Mutating a minibinder against an opine dehydrogenase domain-containing protein

The target was a bacterial opine dehydrogenase domain-containing protein: MNPIVHPPGVLLNAGRVERSRGEFYFYEEGVTPGVVKVIEGLDRERLALGAAYGIALTPVAEGFAKAGFGPRGDLWSVINGSRMLTALRAPGQLDTRWLTEDIPYGLATWTALAEKIGVEMPVARSLIALGSALLGRDFEAERRDLRALGIDNLPVESLARYLETGGKE

The starting binder, a 72-residue minibinder, was the first parent sequence: SSRRRLSRRELIKVLIYLILKFGGDTDDEEESRRNAEEAIRELRDAGVIDVDEDAILDNVKDVLRRWKRFFS

A model of the two together, with the target as the first chain:
């Protein structure tokens, strides 16, 4: 699962996925510089969300480079320097786990966390809306239930304070 | 400070890290253990949580139990 890369890549190539039945290289052909800008915008939202919860996350490009996929650099260069990534084929249809798992359990779960802490995620919300329309599903309704985290009953200010101070003493 | 168990606050931060770093679940139990261990180690090294080195694997088990409920 990779909610930063798979939903933007599939959704921005949806016509090609359907017409070609996935007969193209997902990263080499589908994750073009314009698609990368959307991915980077989504990643900035994820990083800002992490920071709001007091968690420093690795940018997606740096994560790919550390995993050894491609050379260190910007996201486009890391992807296109990787033999493994550039050889990967696209999904054969839009009803793929790259949307049906990554959107509800990734993006829509992230936007729910963002709402609890007062963070905006417009790129993520746009991708959720597109995926929901495209597959005729309500992915926000399919998201993970945050009640297992035990944060539902705290106001935004109380949640941030609780997470900052509760373990330091 | 010497810690054997993650506090509730600390556990919440580990679970949020997993959600934001790794997204949804994986079917691979070994990968899930590695991800949980990475989350605990990264947050400890950053000073976000406080847990003893020799208690990390027990806390991985607690994280995985909560993680499994989150996906059920």
């Amino acid at each position: 699962m990779n909610p930063i890369v798979h939903p933007p890549g599939v959704l921005l190539n949806a016509g090609r996925v359907e017409r070609s039945r996935g007969e193209f290289y997902f990263y080499e052909e589908g994750v073009t510089p314009g698609v990368v800008k959307v991915i980077e915008g989504l990643d900035r939202e994820r990083l800002a969300l992490g920071a709001a919860y007091g968690i420093a996350l690795t940018p997606v490009a740096e994560g790919f480079a550390k995993a050894g996929f491609g050379p260190r650099g910007d996201l486009w260069s890391v992807i296109n320097g990787s033999r493994m990534l550039t050889a990967l084929r696209a999904p054969g249809q839009l009803d793929t786990r790259w949307l049906t798992e990554d959107i509800p359990y990734g993006l829509a779960t992230w936007t729910a966390l963002a709402e609890k802490i007062g963070v905006e995620m417009p790129v993520a919300r746009s991708l959720i809306a597109l995926g929901s329309a495209l597959l005729g599903r309500d992915f926000e309704a399919e998201r993970r239930d945050l009640r297992a985290l035990g944060i539902d009953n705290l106001p935004v200010e109380s949640l941030a304070r609780y997470l900052e101070t509760g373990g330091k003493e | 400070s010497s810690r054997r168990r993650l506090s509730r606050r600390e556990l919440i931060k580990v679970l949020i890290y997993l959600i934001l770093k790794f997204g949804g679940d994986t079917d691979d139990e070994e990968e899930s253990r590695r991800n949980a261990e990475e989350a605990i180690r990264e947050l400890r090294d950053a000073g976000v949580i406080d847990v003893d080195e020799d208690a990390i694997l027990d806390n991985v088990k607690d994280v995985l139990r909560r993680w499994k409920r989150f996906f059920s």

Every structure and every effect on binding described here was predicted by computer, not measured.

Mutant 1 combined D25N, in a binder loop, with A46Q, in helix 2. Neither original residue had a steady hold on the target. The mutant came out ahead in the prediction and became the parent sequence. Q46 lay against target A56 and hydrogen-bonded to its backbone, while N25 grazed target M1, E101, Y105 and R144. Binder R9 lost a hydrogen bond to target Y162. Glutamine's longer reach may have helped, as may removing a negative charge near target E101, but the two effects were not separated.

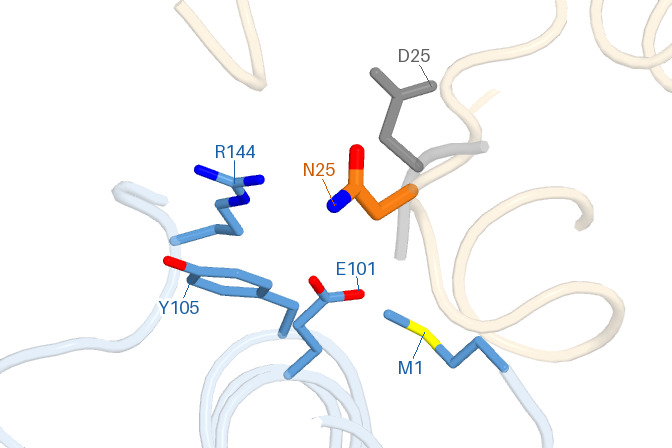
D25N near target M1, E101, Y105 and R144, with the old side chain gray, the new one orange and target residues blue. Throughout, dashed lines are the polar contacts of just the one model drawn; the text follows the consensus of the predictions, so the two can differ.

Mutant 2 carried Q46D and V48A. Q46 had bonded to the backbone of target A56, and V48, in a loop, had only brushed target G54. Computed binding went down, so both mutations were dropped. A48 still brushed G54, but D46 kept only faint contact with A56. Aspartate is shorter than glutamine and cannot donate a hydrogen bond when charged, which probably cost it that attachment.

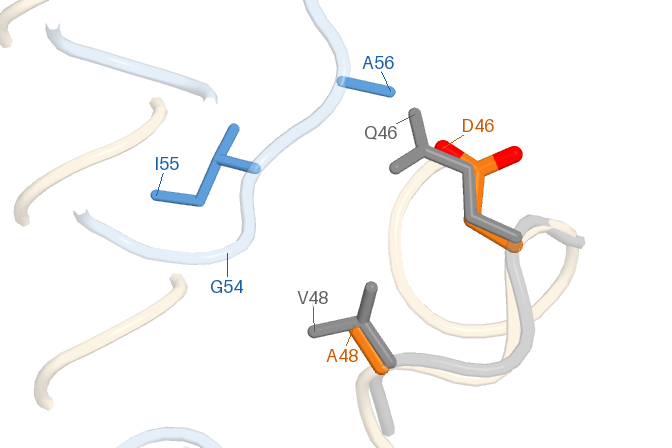
Q46D and V48A beside target G54, I55 and A56.

Mutant 3 changed helix 1 with L15A and L20R. L15 had rested on target L149. L20 had sat among target L49, L57 and W110, its backbone hydrogen-bonded to target R46. This mutant was predicted to bind far worse and was discarded. No reliable bound arrangement emerged, so its contacts could not be read. Shrinking one leucine and putting a charge in the other's oily pocket were both plausible causes.

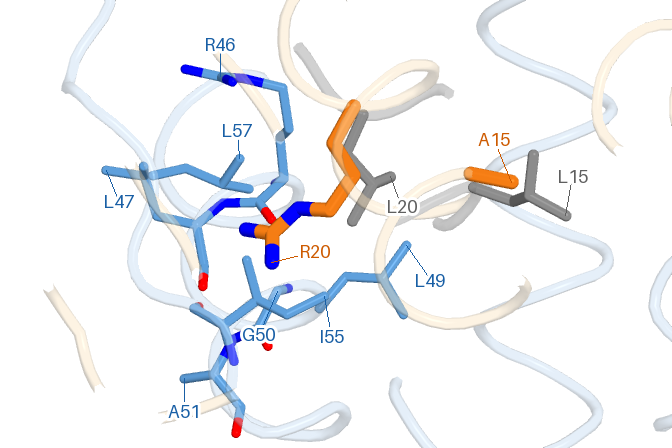
L20R and L15A laid onto the parent's pose, with target R46, L49, G50, I55 and L57 among the residues drawn.

Mutant 4 introduced I12V and K21D in helix 1 and R69A in helix 3. I12 had packed against target I151 and L163. K21 had skimmed target R46, L57 and T58, and R69 had skimmed target A148. Predicted binding was essentially unchanged, and the parent sequence stayed. V12 hardly reached I151, and D21 and A69 remained marginal. New contacts, from binder L20 to target L113 and from binder N25 to the backbone of target Y105, may have offset the thinner packing.

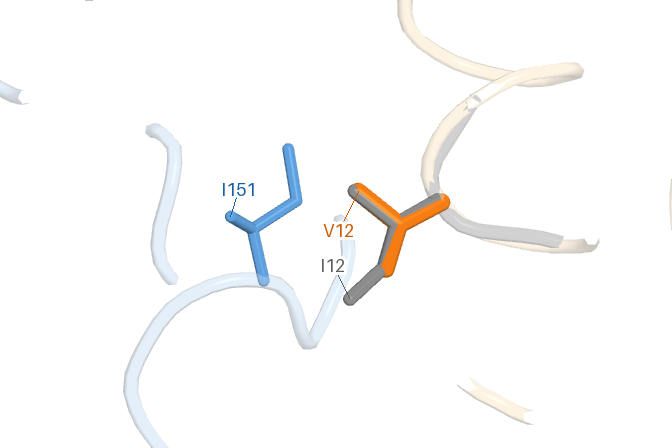
I12V next to target I151, with the old binder laid onto the new pose.

Mutant 5 paired S7T, at a loop position with no lasting target contact, with K21Q, where lysine had lightly touched target R46, L57 and T58. The prediction put it level with the parent sequence, which was retained. T7 stayed off the target, while Q21 settled against target T58 and hydrogen-bonded to its backbone. An exposed hydrogen bond competes with water, which might explain why this one brought no evident gain.

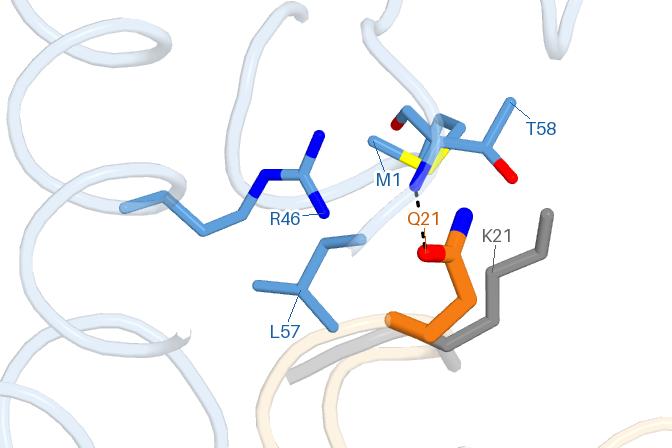
K21Q with target M1, R46, L57 and T58.

Mutant 6 made three conservative swaps in helix 1: R8K, I12V and I19L. R8 had grazed target G150 and Y162, and I12 had lain on target I151 and L163. I19 had packed against target T109 and L113, with its backbone bonded to target W110. Computed binding hardly moved, and nothing was kept. K8 lost touch, V12 held only I151, and L19 shifted to target L149 while keeping the backbone bond. These hydrophobic positions seemed to tolerate close relatives.

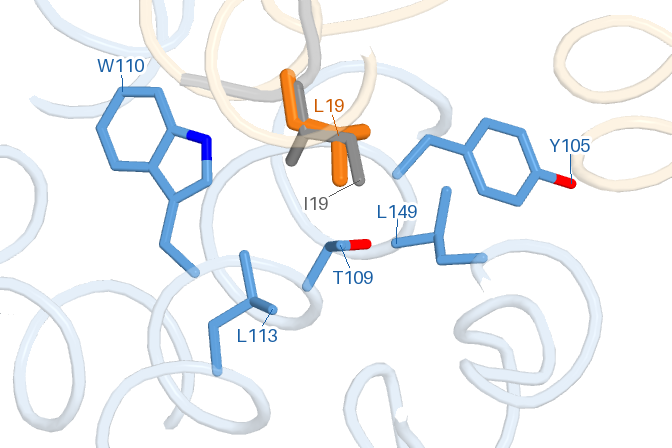
I19L among target Y105, T109, W110, L113 and L149.

Mutant 7 carried K13A and I16A in helix 1 and F70D in helix 3. K13 had leaned on target L163, I16 on target Y53, I55 and L113, and F70 on target R144, L146, A148 and L149. It was expected to be a much weaker binder and was set aside. The binder took a different pose, with A13 barely reaching target Y53 and I55, A16 packing only on Y53, and D70 making no steady contact. Stripping hydrophobic bulk from two patches at once probably left too little to hold the original placement.

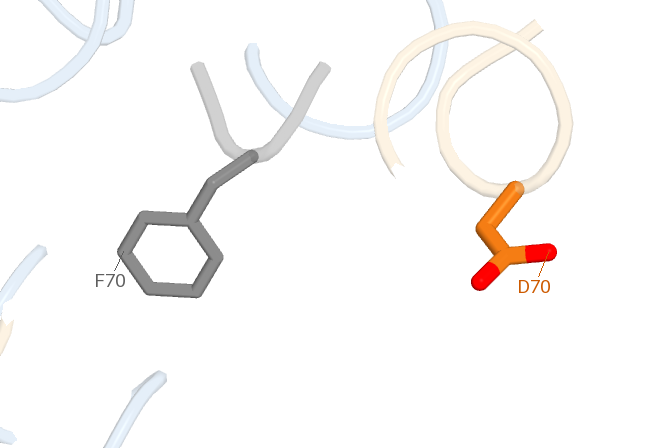
F70D, with the old binder laid onto the new pose and no target residue near enough to draw.

Mutant 8 combined L20I, R69Y and F71N. L20 had filled the pocket of target L49, L57 and W110. In helix 3, R69 had brushed target A148, and F71 had lain against target R144, bonding to it through the binder's backbone. The mutant was predicted to bind about as well as the parent sequence and did not replace it. I20 packed against target R46, L49, L57 and L113, but lost W110 and the backbone bond to R46. Y69 rested on A148, and N71 added a side-chain hydrogen bond to R144. Gains and losses may have cancelled.

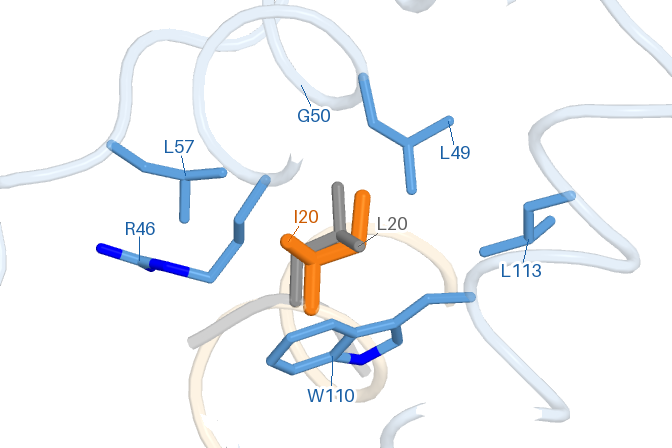
L20I surrounded by target R46, L49, G50, L57, W110 and L113.

Mutant 9 joined K21Q to E53P in helix 3. K21 had been in slight contact with target R46, L57 and T58, and binder E53 had no steady target partner. The prediction showed no real difference, leaving the parent sequence in place. Q21 again bonded to the backbone of T58, P53 stayed clear, and binder L20 picked up target L113. The glutamine's bond appeared reproducible, though not enough to improve this combination.

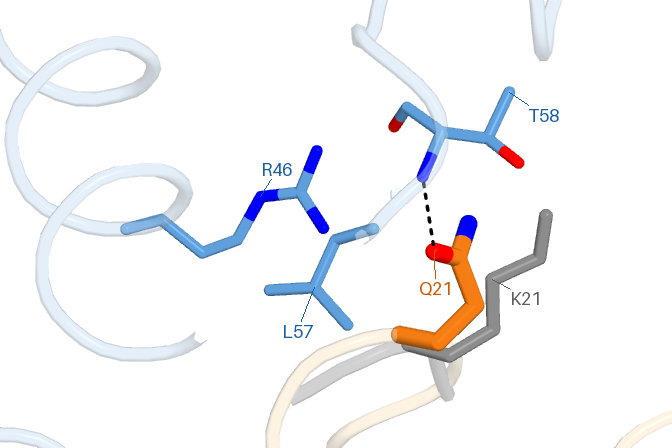
K21Q beside target R46, L57 and T58.

Mutant 10 brought together L20I and Q46M, replacing the leucine that sat against target L49, L57 and W110 and the glutamine bonded to target A56. It came out far behind in the prediction and was abandoned. I20 made the same contacts as in mutant 8, M46 scarcely touched A56, and binder F70 lost target L149. Since L20I had been tolerated in that earlier combination, suspicion fell on methionine, which lacks glutamine's hydrogen-bonding amide.

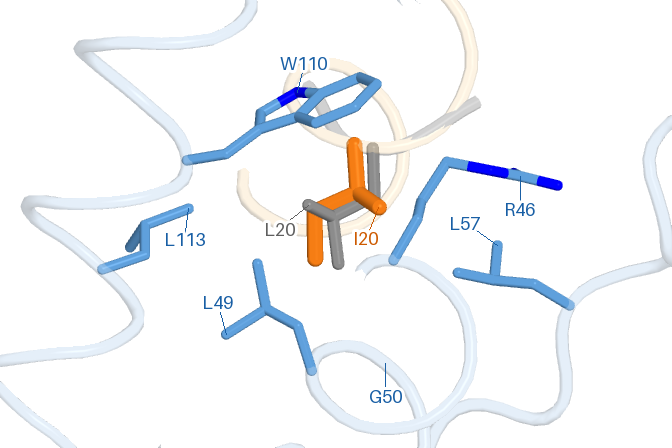
L20I in the pocket of target R46, L49, G50, L57, W110 and L113.

Mutant 11 altered helix 1 with K13W, I16F and I19M. K13 had touched target L163, I16 target Y53, I55 and L113, and I19 target T109, L113 and W110. Computed binding fell sharply, and the parent sequence stood. W13 added Y53 and I55, F16 traded I55 for target I151, and M19 added target L149, while binder F70 lost target L146. The contacts did not readily explain so large a drop, although the bulkier side chains may have crowded the interface.

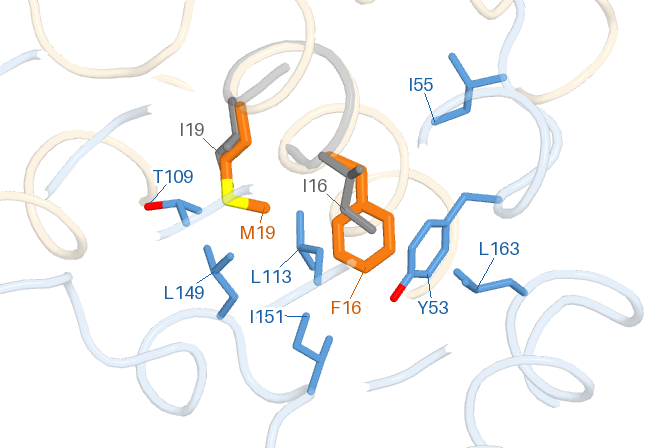
I16F and I19M against target Y53, I55, T109, L113, L149, I151 and L163.

Mutant 12 contained I19V, Q46L and R69L. I19 had packed on target T109 and L113, Q46 had bonded to target A56, and R69 had grazed target A148. It was predicted to bind worse and was not kept. V19 no longer reached L113, L46 lost the hydrogen bond, L69 stayed peripheral, and binder L43 came away from target I55. New hydrogen bonds from binder R8 and R9 to target Y162 and E164, respectively, apparently did not compensate. Once more, a decline accompanied loss of the amide at position 46.

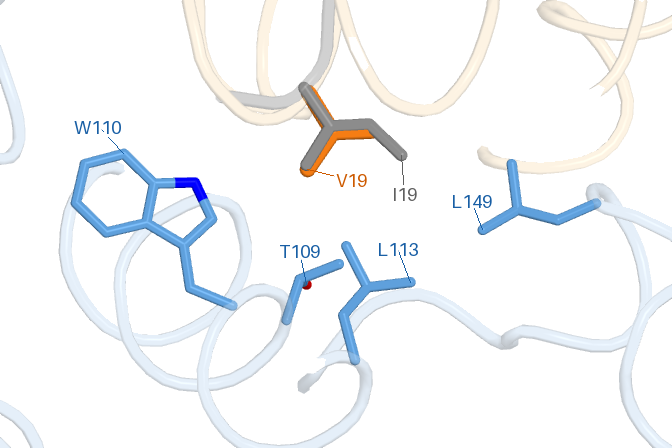
I19V with target T109, W110, L113 and L149.

Mutant 13 carried R9Q, N25P and F71L. R9, in helix 1, had lain along target Y162, L163, E164 and G166, bonding to the L163 backbone. N25 had brushed several target residues, including R144, on which F71 had rested. Computed binding held steady, and so did the parent sequence. Q9 hydrogen-bonded to Y162 and kept G166, while P25 packed against R144 as L71 withdrew from it. These positions seemed able to exchange contacts at little net cost.

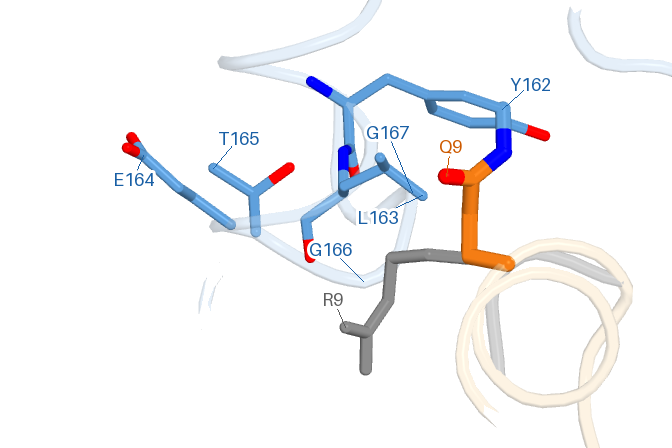
R9Q alongside the target stretch from Y162 to G167.

Mutant 14 placed I16M, I19L and K21P in helix 1. I16 had contacted target Y53, I55 and L113, I19 had contacted target T109, L113 and W110, and K21 had lain loosely near target T58. A much weaker binder was expected from the prediction, and the mutations were discarded. The model found no dependable way to dock it. I19L had been tolerated in mutant 6, which pointed toward methionine fitting poorly at 16 or proline distorting the helix.

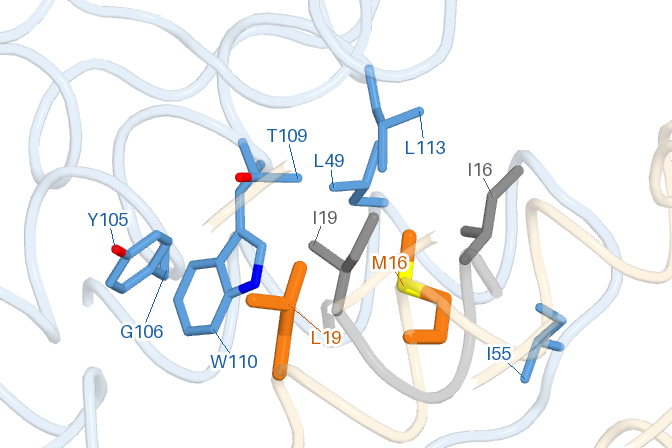
I19L and I16M with target L49, I55, Y105, G106, T109, W110 and L113.

Mutant 15 combined R8E, K13W and I16H. R8 had skimmed target G150 and Y162, K13 had rested on target L163, and I16 had fitted among target Y53, I55 and L113. The prediction left it far behind the parent sequence, which remained. The pose shifted: E8 lost contact, W13 lay on target L159 and Y162, H16 exchanged I55 for target I151, and binder L20 lost target W110. As in mutant 11, rings at positions 13 and 16 may have been hard to accommodate.

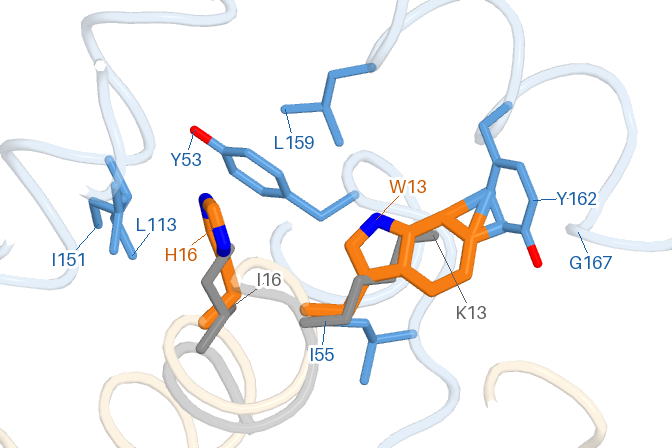
K13W and I16H near target Y53, I55, L113, I151, L159, Y162 and G167.

Mutant 16 carried K21Q, D52K in a loop and W67L in helix 3. K21 had grazed target R46, L57 and T58, while D52 and W67 had no steady target contact. It was predicted to bind better and became the parent sequence. Q21 bonded to the backbone of T58, and K52 and L67 stayed off the target. Binder F70 gained target T109 and F71 gained target Y105, though I19 lost target L113. K21Q had brought no gain in two other combinations, so D52K or W67L may have helped indirectly, perhaps by reseating helix 3.

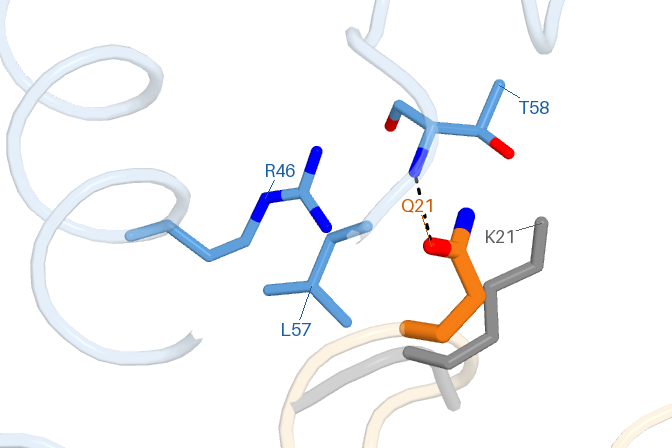
K21Q facing target R46, L57 and T58.

Mutant 17 introduced Q21T, N25V and V48M. Q21 had bonded to target T58, N25 had just reached target M1, and V48 had brushed target G54. Computed binding declined, and the parent sequence was kept. T21 only grazed target M1, R46 and L57, V25 lost contact, and M48 remained marginal. Binder K13 also lost a hydrogen bond to the backbone of target Y53. Threonine was probably too short to reach T58, but the other mutations may have shared the blame.

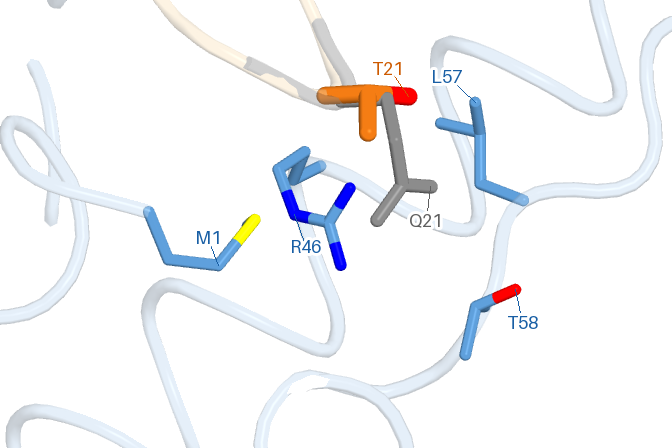
Q21T near target M1, R46, L57 and T58.

The best design overall was mutant 16, which carried K21Q, D25N, A46Q, D52K and W67L. It had a confidently modelled interface and was predicted to bind better than the starting binder.

Its sequence was: SSRRRLSRRELIKVLIYLILQFGGNTDDEEESRRNAEEAIRELRDQGVIDVKEDAILDNVKDVLRRLKRFFS

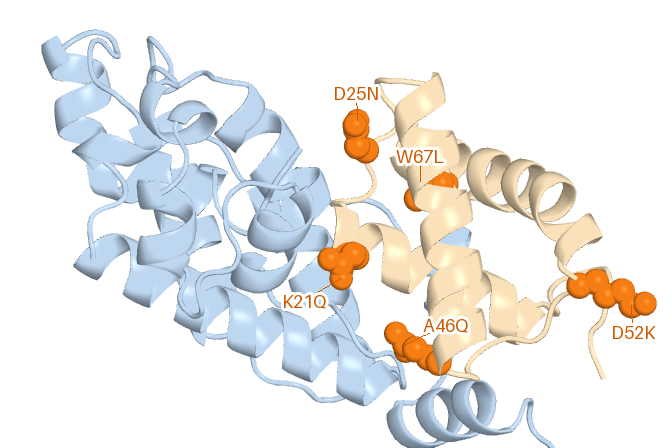
The final complex, with the target pale blue, the binder pale orange and side chains that differ from the start as orange spheres.

For this target, the predictions favored medium-sized aliphatic side chains along binder helix 1. I12 and L15 covered target I151, L163 and L149, I16 met target Y53, I55 and L113, and I19 and L20 lay around target T109, W110, L49 and L57. Binder Y17 and L43 added packing on target I55, and the ring of F70 covered the patch around target L146 and L149. At the rim, the predictions favored glutamine at 46 and, less clearly, at 21, reaching the backbone of target A56 and T58. Binder K13 ended up in a salt bridge with target E164, while positions 9, 69 and 71 appeared more forgiving.

The predictions argued against charges at 20 or 70, alanine at 15 or 16, rings at 13 and 16, proline at 21 and loss of the amide at 46. Each of these warnings came from combined mutations, so none was established for a single position alone.